The starting design is an antibody Fv modelled against an HTH TetR-type domain-containing protein from Paraburkholderia. Every structure and binding effect described here is computed, and nothing has been measured.

Target: MKRTRKHALDTRAQILDAAERVFMQRGVSRASLSDVAEAAGVTRGAVYGHFRNKLAVFEALFEDASLPVDPFIATWSEWDDDPLGHLQRNLTFLLSQVLSAGSARRLYTIILSRCEPAVETEVFWHRIDESRRHAETQIDHALRAAIERNQLRPDLNTQRAAAVIHASLTGFFLRSLREPLPPAPEAEARWVVASVLRGFSFS

Starting design: VH: QVQLVQSGAEVKKPGSSVKVSCKASGYTFTFLRLHWVRQAPGQGLEWIGWIYTDDGDTEYNEKFKGKATITADESTNTAYMELSSLRSEDTAVYYCARLRSFFNSPYWGQGTLVTVSS VL: DIQMTQSPSTLSASVGDRVTITCRSSQSLARRNGNNFLEWYQQKPGKAPKLLIYKAFILESGVPARFSGSGSGTEFTLTISSLQPDDFATYYCFQKFDTPYTFGQGTKVEVK

Co-folded model of the target and the binder:
């Protein structure tokens, strides 16, 4: 019992590690459970013993992570005194995570660059879009709080500004996938976020 | 928003069966595991099982195998749970639920009271 | 099957009190990445359960910050830092580590 359960848990982990690699290489739509089995060094039967289909593998891969679907969901509950400064620091942290080598970068690469629109991925795209709208809403809330403190001009269209900010950060992340990683990802993120936010400040 | 609306309360005699429905609205019913949970009067919660609503694949708590049968009709976004050979101890509120996951926000139906009385 | 044991079964408290509820599992709920597949639910009479906390300590959207979760492996704690009138309810821990999924027996928090 104990040994058999531990072996099953190790095999499940091996399958998920392999799935991450296969999804990175082939994309979600073109990947197959046979590809995952081969990459994991197990039989197709072992994969089906743990997961009913490719979508179950995909769900489990991300369920084990403690990350939101969208990489740029800012917190706002801590913005009592300096909403714009808190937004800037928080977005800088989030961008630096995806500009750095690590699990966050790999998972968001799969979600944003390797999950092609298709019939079998349609449910994921609904959730991805919902998460993006939530991220924009959080930025919008922070911008409105900043206006209340005279940090931004009062006639700013905060909904449009939030969309531009989010799109800019996503675009910089996606561009980074085709370039060498920055040697100082936190500094790069700080520069990018500061530049984007400066576009909405008092001029 | 996802919403789960269950069928109304049922009063049944011992030995009969009942079929509880759970209708989903929203974009995410497809490819979801839909769960059934029961709560006997004054008691705690018990997980009955789940169904993938797209292909009908199920898993049951062994305690409820042979008692509960979970099915789904993807075309109407409706799941069903049938309880057979009803006994007084089957009296409970039965919930359908979508549990929290990476891709899914949690939602619970309002519950369906099934009363089995002689 | 993974057994989930809560303590206490009943807890009398006043508004403003710090409330702590403990949940123990018969085996570890941790996956190899360190995440614990343990949830906390709140239930009021006549209502469906409401998720408060998932993965042992992550607050569900819209849940007040006075709720917090802690623990790992086999021992978990739900804390309400300053009890409010809306918090008198029954609380359940729930494991989603392995099927059959199981709830603790519940902890009723009631007015002192």
């Amino acid at each position: 019992m104990k040994r058999t359960r531990k072996h099953a848990l190790d095999t499940r982990a091996q399958i998920l590690d392999a799935a991450e690699r296969v999804f990175m290489q082939r994309g979600v739509s073109r990947a197959s459970l046979s590809d995952v089995a081969e990459a994991a060094g197990v039989t197709r039967g072992a994969v089906y013993g743990h997961f009913r289909n490719k979508l179950a593998v995909f769900e489990a891969l991300f369920e084990d992570a403690s990350l939101p679907v969208d990489p740029f969901i800012a917190t706002w509950s801590e913005w009592d005194d300096d909403p714009l400064g808190h937004l800037q620091r928080n977005l800088t942290f989030l961008l630096s995570q995806v500009l750095s080598a690590g699990s966050a970068r790999r998972l968001y690469t799969i979600i944003l660059s390797r999950c092609e629109p298709a019939v079998e991925t349609e449910v994921f795209w609904h959730r991805i879009d919902e998460s993006r709208r939530h991220a924009e809403t959080q930025i919008d809330h922070a911008l409105r709080a900043a206006i209340e403190r005279n940090q931004l001009r009062p006639d700013l269209n905060t909904q449009r500004a939030a969309a531009v900010i989010h799109a800019s950060l996503t675009g910089f992340f996606l561009r980074s996938l085709r370039e060498p990683l920055p040697p100082a990802p936190e500094a790069e993120a700080r520069w990018v976020v500061a530049s984007v936010l400066r576009g909405f400040s008092f001029s | 928003q996802v919403q789960l609306v269950q069928s109304g309360a049922e009063v049944k005699k011992p030995g009969s069966s009942v079929k509880v429905s759970c209708k989903a609205s929203g974009y995410t019913f497809t490819f979801l595991r839909l769960h059934w949970v029961r709560q006997a009067p004054g008691q705690g919660l018990e997980w009955i099982g789940w169904i993938y609503t797209d292909d009908g694949d199920t898993e049951y708590n062994e305690k409820f195998k042979g008692k509960a049968t979970i099915t789904a009709d993807e075309s109407t976004n409706t799941a069903y749970m049938e309880l057979s050979s009803l006994r007084s101890e089957d009296t409970a509120v039965y919930y359908c639920a979508r549990l929290r996951s990476f891709f899914n926000s949690p939602y619970w139906g309002q519950g369906t009271l099934v009363t089995v009385s002689s | 099957d993974i057994q989930m044991t809560q303590s206490p079964s009943t807890l009398s408290a006043s508004v403003g009190d710090r409330v702590t509820i403990t949940c123990r599992s018969s085996q570890s709920l941790a996956r190899r990445n360190g995440n614990n597949f343990l949830e906390w639910y709140q239930q009021k009479p006549g209502k469906a359960p409401k998720l408060l906390i998932y993965k042992a300590f992550i607050l569900e959207s819209g849940v007040p910050a006075r709720f917090s979760g802690s623990g790992s492996g086999t021992e978990f704690t739900l804390t309400i830092s300053s009890l409010q009138p809306d918090d008198f309810a029954t609380y359940y821990c729930f494991q989603k580590f392995d099927t059959p999924y199981t709830f603790g027996q519940g902890t009723k928090v009631e007015v002192k």

Heavy-chain residues carry the prefix H: and light-chain residues L:, numbered sequentially along each chain rather than by an antibody scheme. Residues without a prefix belong to the target.

CDR-H3 rests H:Phe102 and H:Phe103 on a largely hydrophobic patch around Phe62. CDR-H2 gathers around Arg52, while CDR-L1 reaches from the target's N-terminal helix to Glu63, Asp64 and Ser66.

Round 1 puts proline in place of L:Gln27 and serine in place of L:Asn35, both in CDR-L1. Predicted affinity is lower. The glutamine hydrogen-bonds to Arg5, and the asparagine to Ser66 and the Asp64 backbone. The variant has no reliable pose, and neither substitution can be blamed alone.

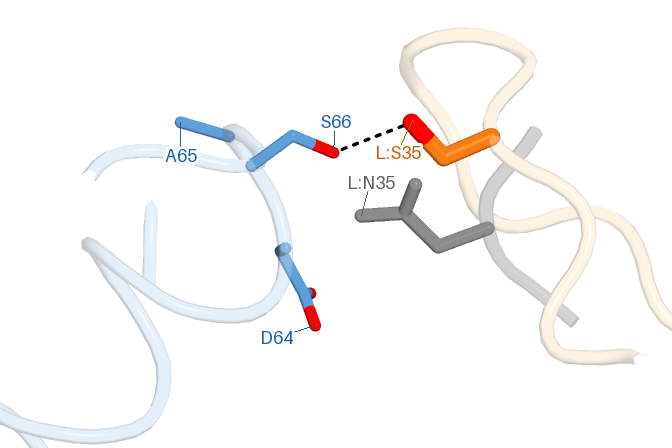
Serine in place of L:Asn35 near Asp64, Ala65 and Ser66, with the old side chain gray, the new one orange and target residues blue. The close-ups each come from a single predicted structure, whose polar contacts are dashed; a bond that most other predictions lack is treated as absent in the text.

Valine in place of H:Phe103, in round 2, is expected to hurt. The ring lies against Phe58, Glu59, Phe62, Phe124 and Arg127. Valine is probably too short to span that surface, although the variant's placement is too uncertain to show this.

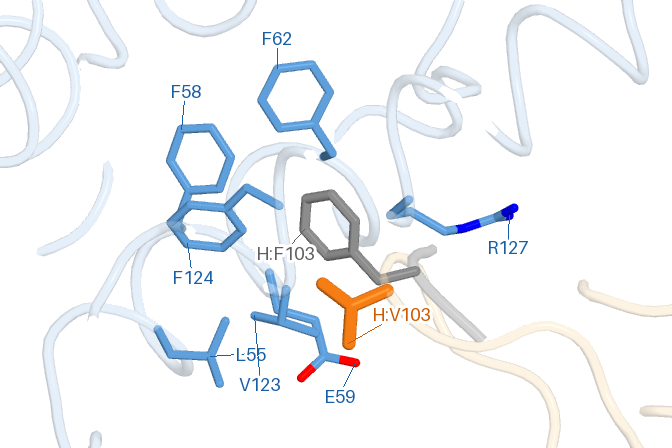
Valine in place of H:Phe103, with Phe58, Glu59, Phe62, Phe124 and Arg127.

Round 3 combines proline in place of H:Asp54 with glutamine in place of L:Arg32, and is predicted to bind far more weakly. The original residues form salt bridges with Arg52 and Asp17, respectively. Neutral replacements cannot keep those charge pairs, a plausible cause, but no dependable pose emerges.

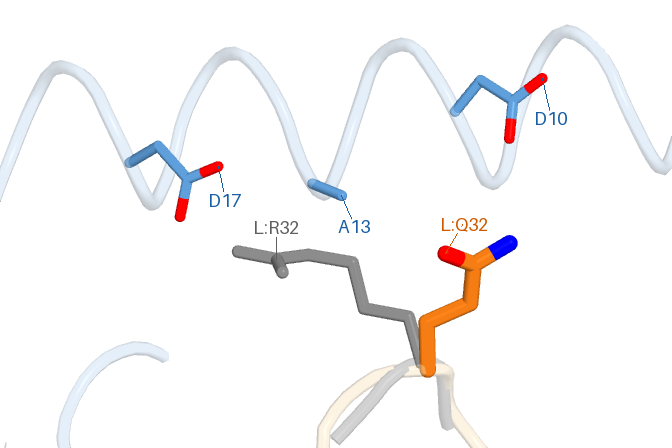
Glutamine in place of L:Arg32, overlaid on the earlier pose near Asp10, Ala13 and Asp17.

With lysine in place of H:Tyr52 and alanine in place of H:Asp54, round 4 is inferior by the score. The tyrosine lies against Arg52 and the aspartate pairs with it. The new arrangement is unresolved, but trading a negative charge for a positive one near an arginine is likely unfavorable.

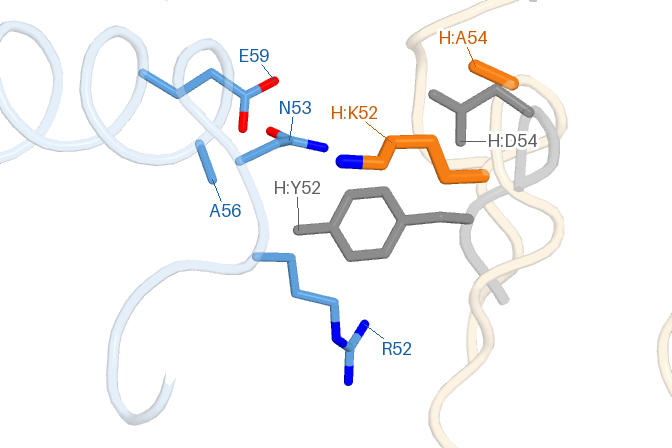
Lysine in place of H:Tyr52 and alanine in place of H:Asp54, near Arg52, Asn53, Ala56 and Glu59.

Round 5 tries threonine in place of H:Arg100 and leucine in place of H:Phe102. Predicted affinity is much lower. The arginine only grazes Glu63, whereas the phenylalanine contacts Phe62, Leu67, Pro68, Val69 and Ile111. Losing the ring is the likelier cause, though the paired change and an uncertain pose leave that open.

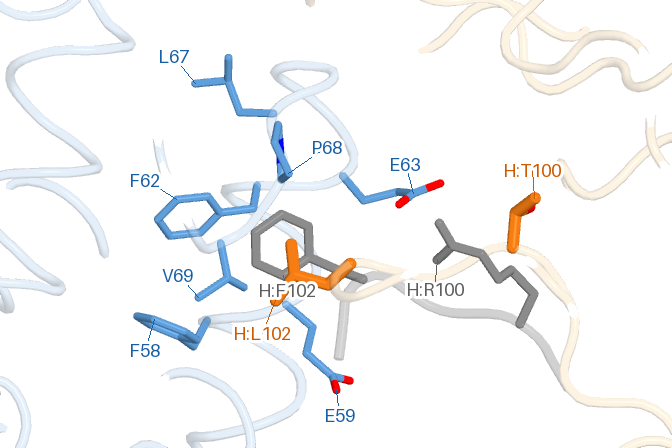
Leucine in place of H:Phe102 and threonine in place of H:Arg100, near Phe62, Glu63, Leu67, Pro68 and Val69.

In round 6, lysine in place of H:Asp54 is expected to hurt. The variant cannot be placed with confidence. Like proline and alanine before it, lysine removes the acid that pairs with Arg52, suggesting that the starting pose relies on this salt bridge.

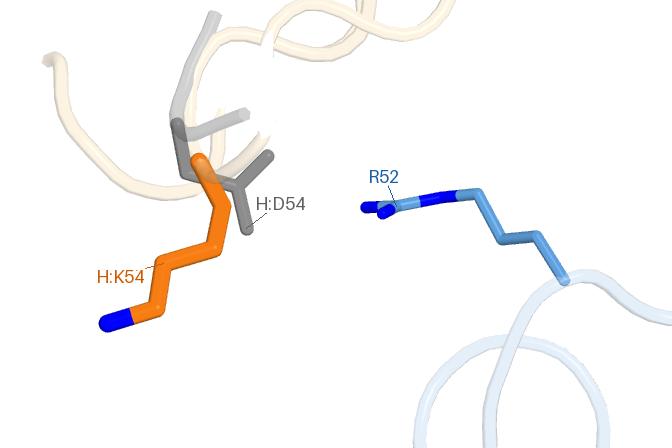
Lysine in place of H:Asp54, overlaid on the earlier pose beside Arg52.

Tryptophan in place of H:Tyr52 and histidine in place of H:Ser101 make round 7 far inferior by the score. The tyrosine's contact with Arg52 and the serine's hydrogen bond to Glu59 are both at stake. The larger side chains may crowd the interface, but there is no trustworthy pose to check.

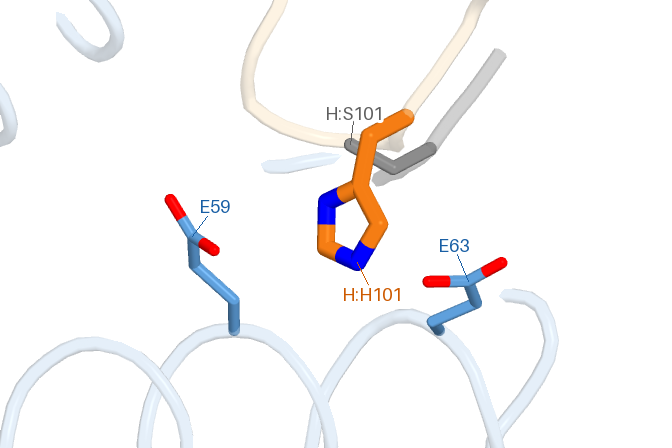
Histidine in place of H:Ser101, near Glu59 and Glu63.

Round 8, with glutamine in place of H:Asp55, is predicted to bind more weakly. This aspartate also pairs with Arg52. The new contacts are uncertain, but a neutral amide is presumably a poorer partner for arginine than a carboxylate.

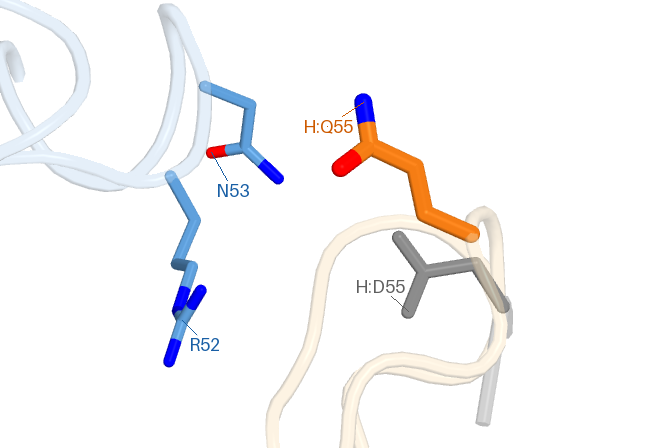
Glutamine in place of H:Asp55, near Arg52 and Asn53.

For round 9, aspartate in place of H:Tyr52 accompanies threonine in place of H:Ser101, and predicted affinity is lower. In principle, aspartate could pair with Arg52 and threonine could keep the bond to Glu59. Without a settled pose, the contacts offer no explanation.

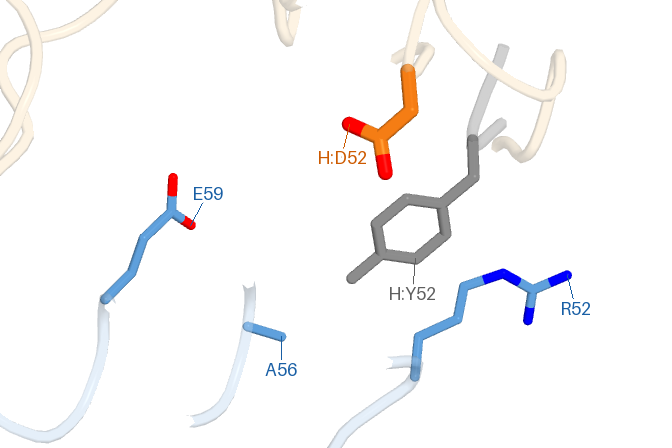
Aspartate in place of H:Tyr52, near Arg52, Ala56 and Glu59.

Round 10 brings isoleucine in place of H:Thr28, in CDR-H1, and alanine in place of L:Asn35. The pair is expected to help. Threonine has no consistent target contact, while isoleucine reaches His126. Alanine gives up the asparagine's hydrogen bonds and nestles against Asp64, which L:Arg31 now also touches. Closer packing may explain the gain, though the credit cannot be divided. Both substitutions are carried forward in the best design so far.

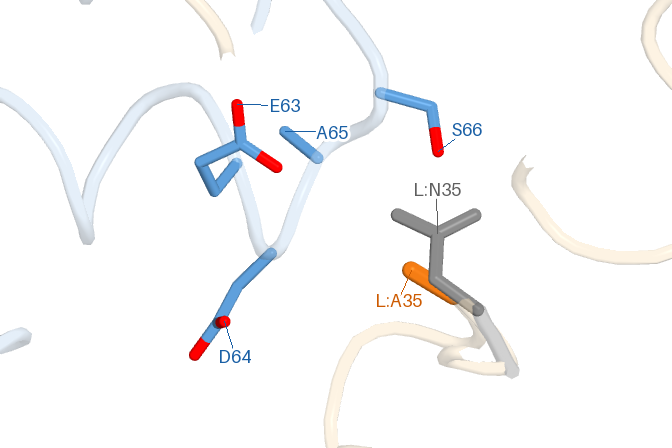
Alanine in place of L:Asn35, beside Glu63, Asp64, Ala65 and Ser66.

With tyrosine in place of H:Phe31 and arginine in place of L:Asn33, round 11 is predicted to bind far more tightly. The asparagine only brushes Asp64 and Ala65, but arginine packs against Leu16 and Asp64 and forms salt bridges with Asp17 and Glu20. Its length and charge appear well suited to this acidic helix face. The ring at H:31 moves from Val123 to Leu55 as the pose shifts. H:Arg100 gains a salt bridge with Glu130, and L:Gln27 loses its bond to Arg5. The new arginine offers the clearest explanation, but it is not tested alone. Both substitutions are kept.

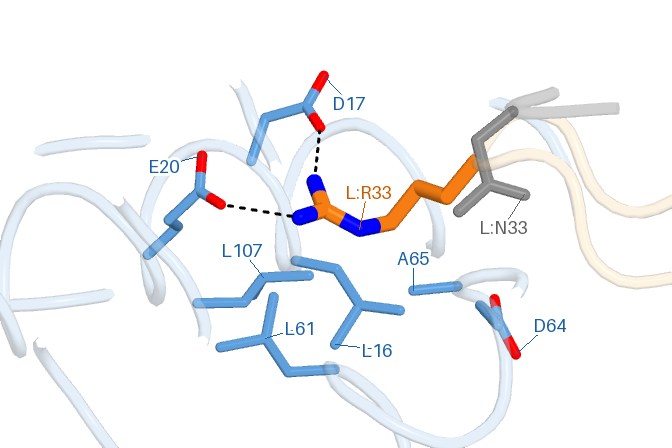
Arginine in place of L:Asn33, with Leu16, Asp17, Glu20 and Asp64.

Round 12 places threonine in place of L:Phe57, in CDR-L2, and predicted affinity is essentially unchanged. The ring touches Ser66, whereas threonine makes no lasting contact, so that touch seems to contribute little. The phenylalanine stays.

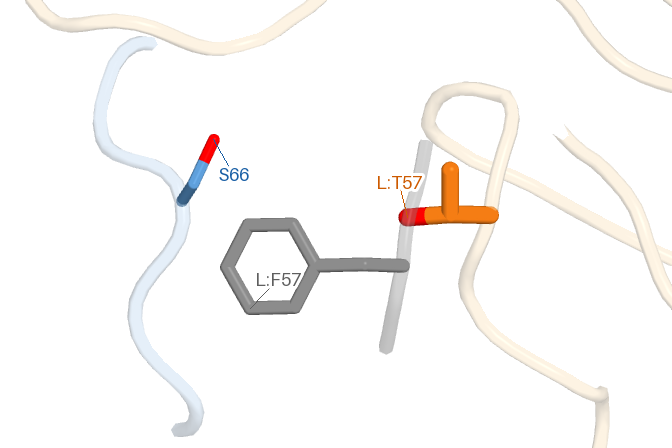
Threonine in place of L:Phe57, near Ser66.

Valine in place of L:Lys55, in round 13, is expected to hurt badly. The lysine packs against Glu63 and hydrogen-bonds to the backbone of Phe62, Glu63 and Ala65, where a helix ends. Its positive amine probably caps the exposed carbonyls there. Valine has no side-chain donor and only skims Glu63 and Ser66. The salt bridge from H:Arg100 to Glu130 also disappears.

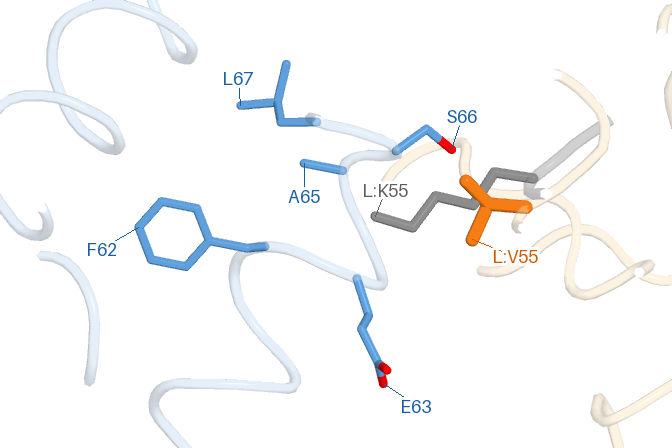
Valine in place of L:Lys55, with Phe62, Glu63, Ala65, Ser66 and Leu67.

Round 14 revisits aspartate in place of H:Tyr52 and threonine in place of H:Ser101, now on the best design so far. The result is inferior by the score. Aspartate does form a salt bridge with Arg52, and threonine keeps the hydrogen bond to Glu59. However, H:Arg100 loses Glu130, and H:Phe102 trades Phe58 and Glu59 for Pro68 and Ile111. The added charge pair may not repay the missing tyrosine ring and the rearranged CDR-H3 contacts.

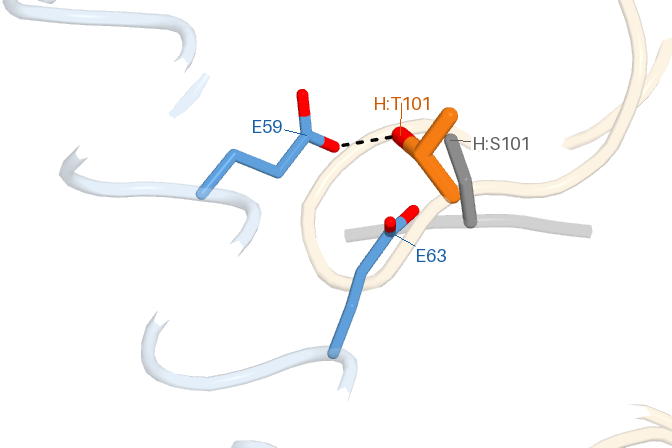
Threonine in place of H:Ser101, beside Glu59 and Glu63.

In round 15, glutamine in place of L:Phe37 is superior by the score. The CDR-L1 ring lies against acidic Glu63 and Asp64, whereas glutamine hydrogen-bonds to the Glu63 backbone, plausibly a better match for this polar helix end. The pose shifts again, and H:Tyr31 gains Val123, His126 and a backbone hydrogen bond to Arg127. H:Arg100 leaves the like-charged Arg127 but loses Glu130, and H:Asp54 no longer pairs with Arg52. The gain may owe something to the whole rearrangement. The glutamine is carried forward.

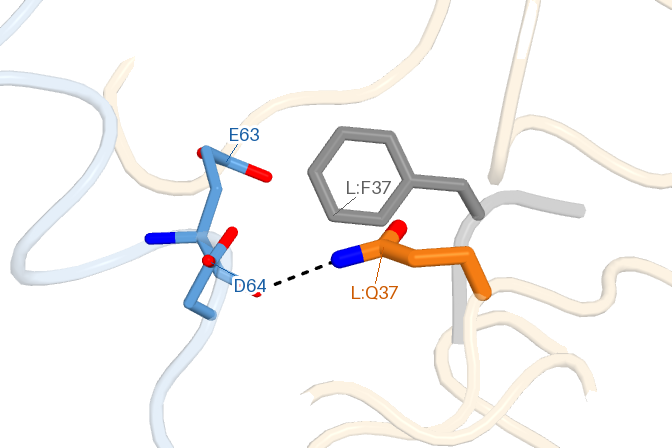
Glutamine in place of L:Phe37, beside Glu63 and Asp64.

Round 16 tests threonine in place of H:Ser101 alone, and the score hardly moves. Either residue just grazes Glu63, although L:Arg33 loses a backbone hydrogen bond with Ser66. This points toward the H:Tyr52 substitution as the cost in rounds 9 and 14, with the caveat that the pose has since changed. The serine stays.

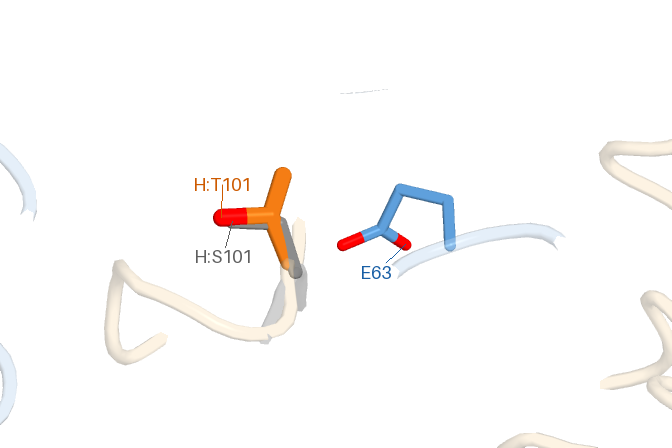
Threonine in place of H:Ser101, near Glu63.

The best design overall comes from round 15 and carries H:Ile28, H:Tyr31, L:Arg33, L:Ala35 and L:Gln37. It is predicted to bind far more tightly than the start, with a confidently modelled interface.

Final design: VH: QVQLVQSGAEVKKPGSSVKVSCKASGYIFTYLRLHWVRQAPGQGLEWIGWIYTDDGDTEYNEKFKGKATITADESTNTAYMELSSLRSEDTAVYYCARLRSFFNSPYWGQGTLVTVSS VL: DIQMTQSPSTLSASVGDRVTITCRSSQSLARRRGANQLEWYQQKPGKAPKLLIYKAFILESGVPARFSGSGSGTEFTLTISSLQPDDFATYYCFQKFDTPYTFGQGTKVEVK

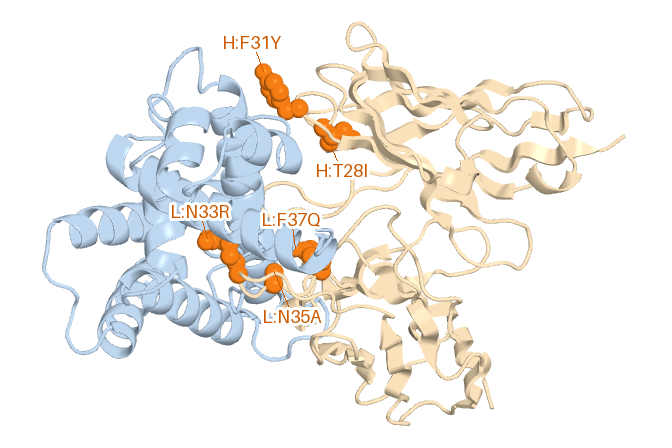
The whole final complex, with the target pale blue, the binder pale orange and side chains that differ from the start as orange spheres.

For this target, the predictions favor large aromatic side chains at H:102 and H:103 to cover the patch around Phe58, Phe62, Leu67 and Ile111. At the helix end from Phe62 to Ala65, they favor donors to the backbone, namely lysine at L:55 and glutamine at L:37. Arginine at L:33 suits Asp17 and Glu20, and Arg52 is best met by tyrosine at H:52 with acids nearby, notably H:Asp55. Tyrosine at H:31, isoleucine at H:28 and alanine at L:35 belong to favored pairs, but their separate contributions are unknown. Threonine appears tolerated at L:57 and H:101. The predictions argue against shrinking the CDR-H3 rings, neutralizing or reversing the charges facing Arg52, giving up H:Tyr52 for an extra salt bridge, and putting a short hydrophobic residue at L:55.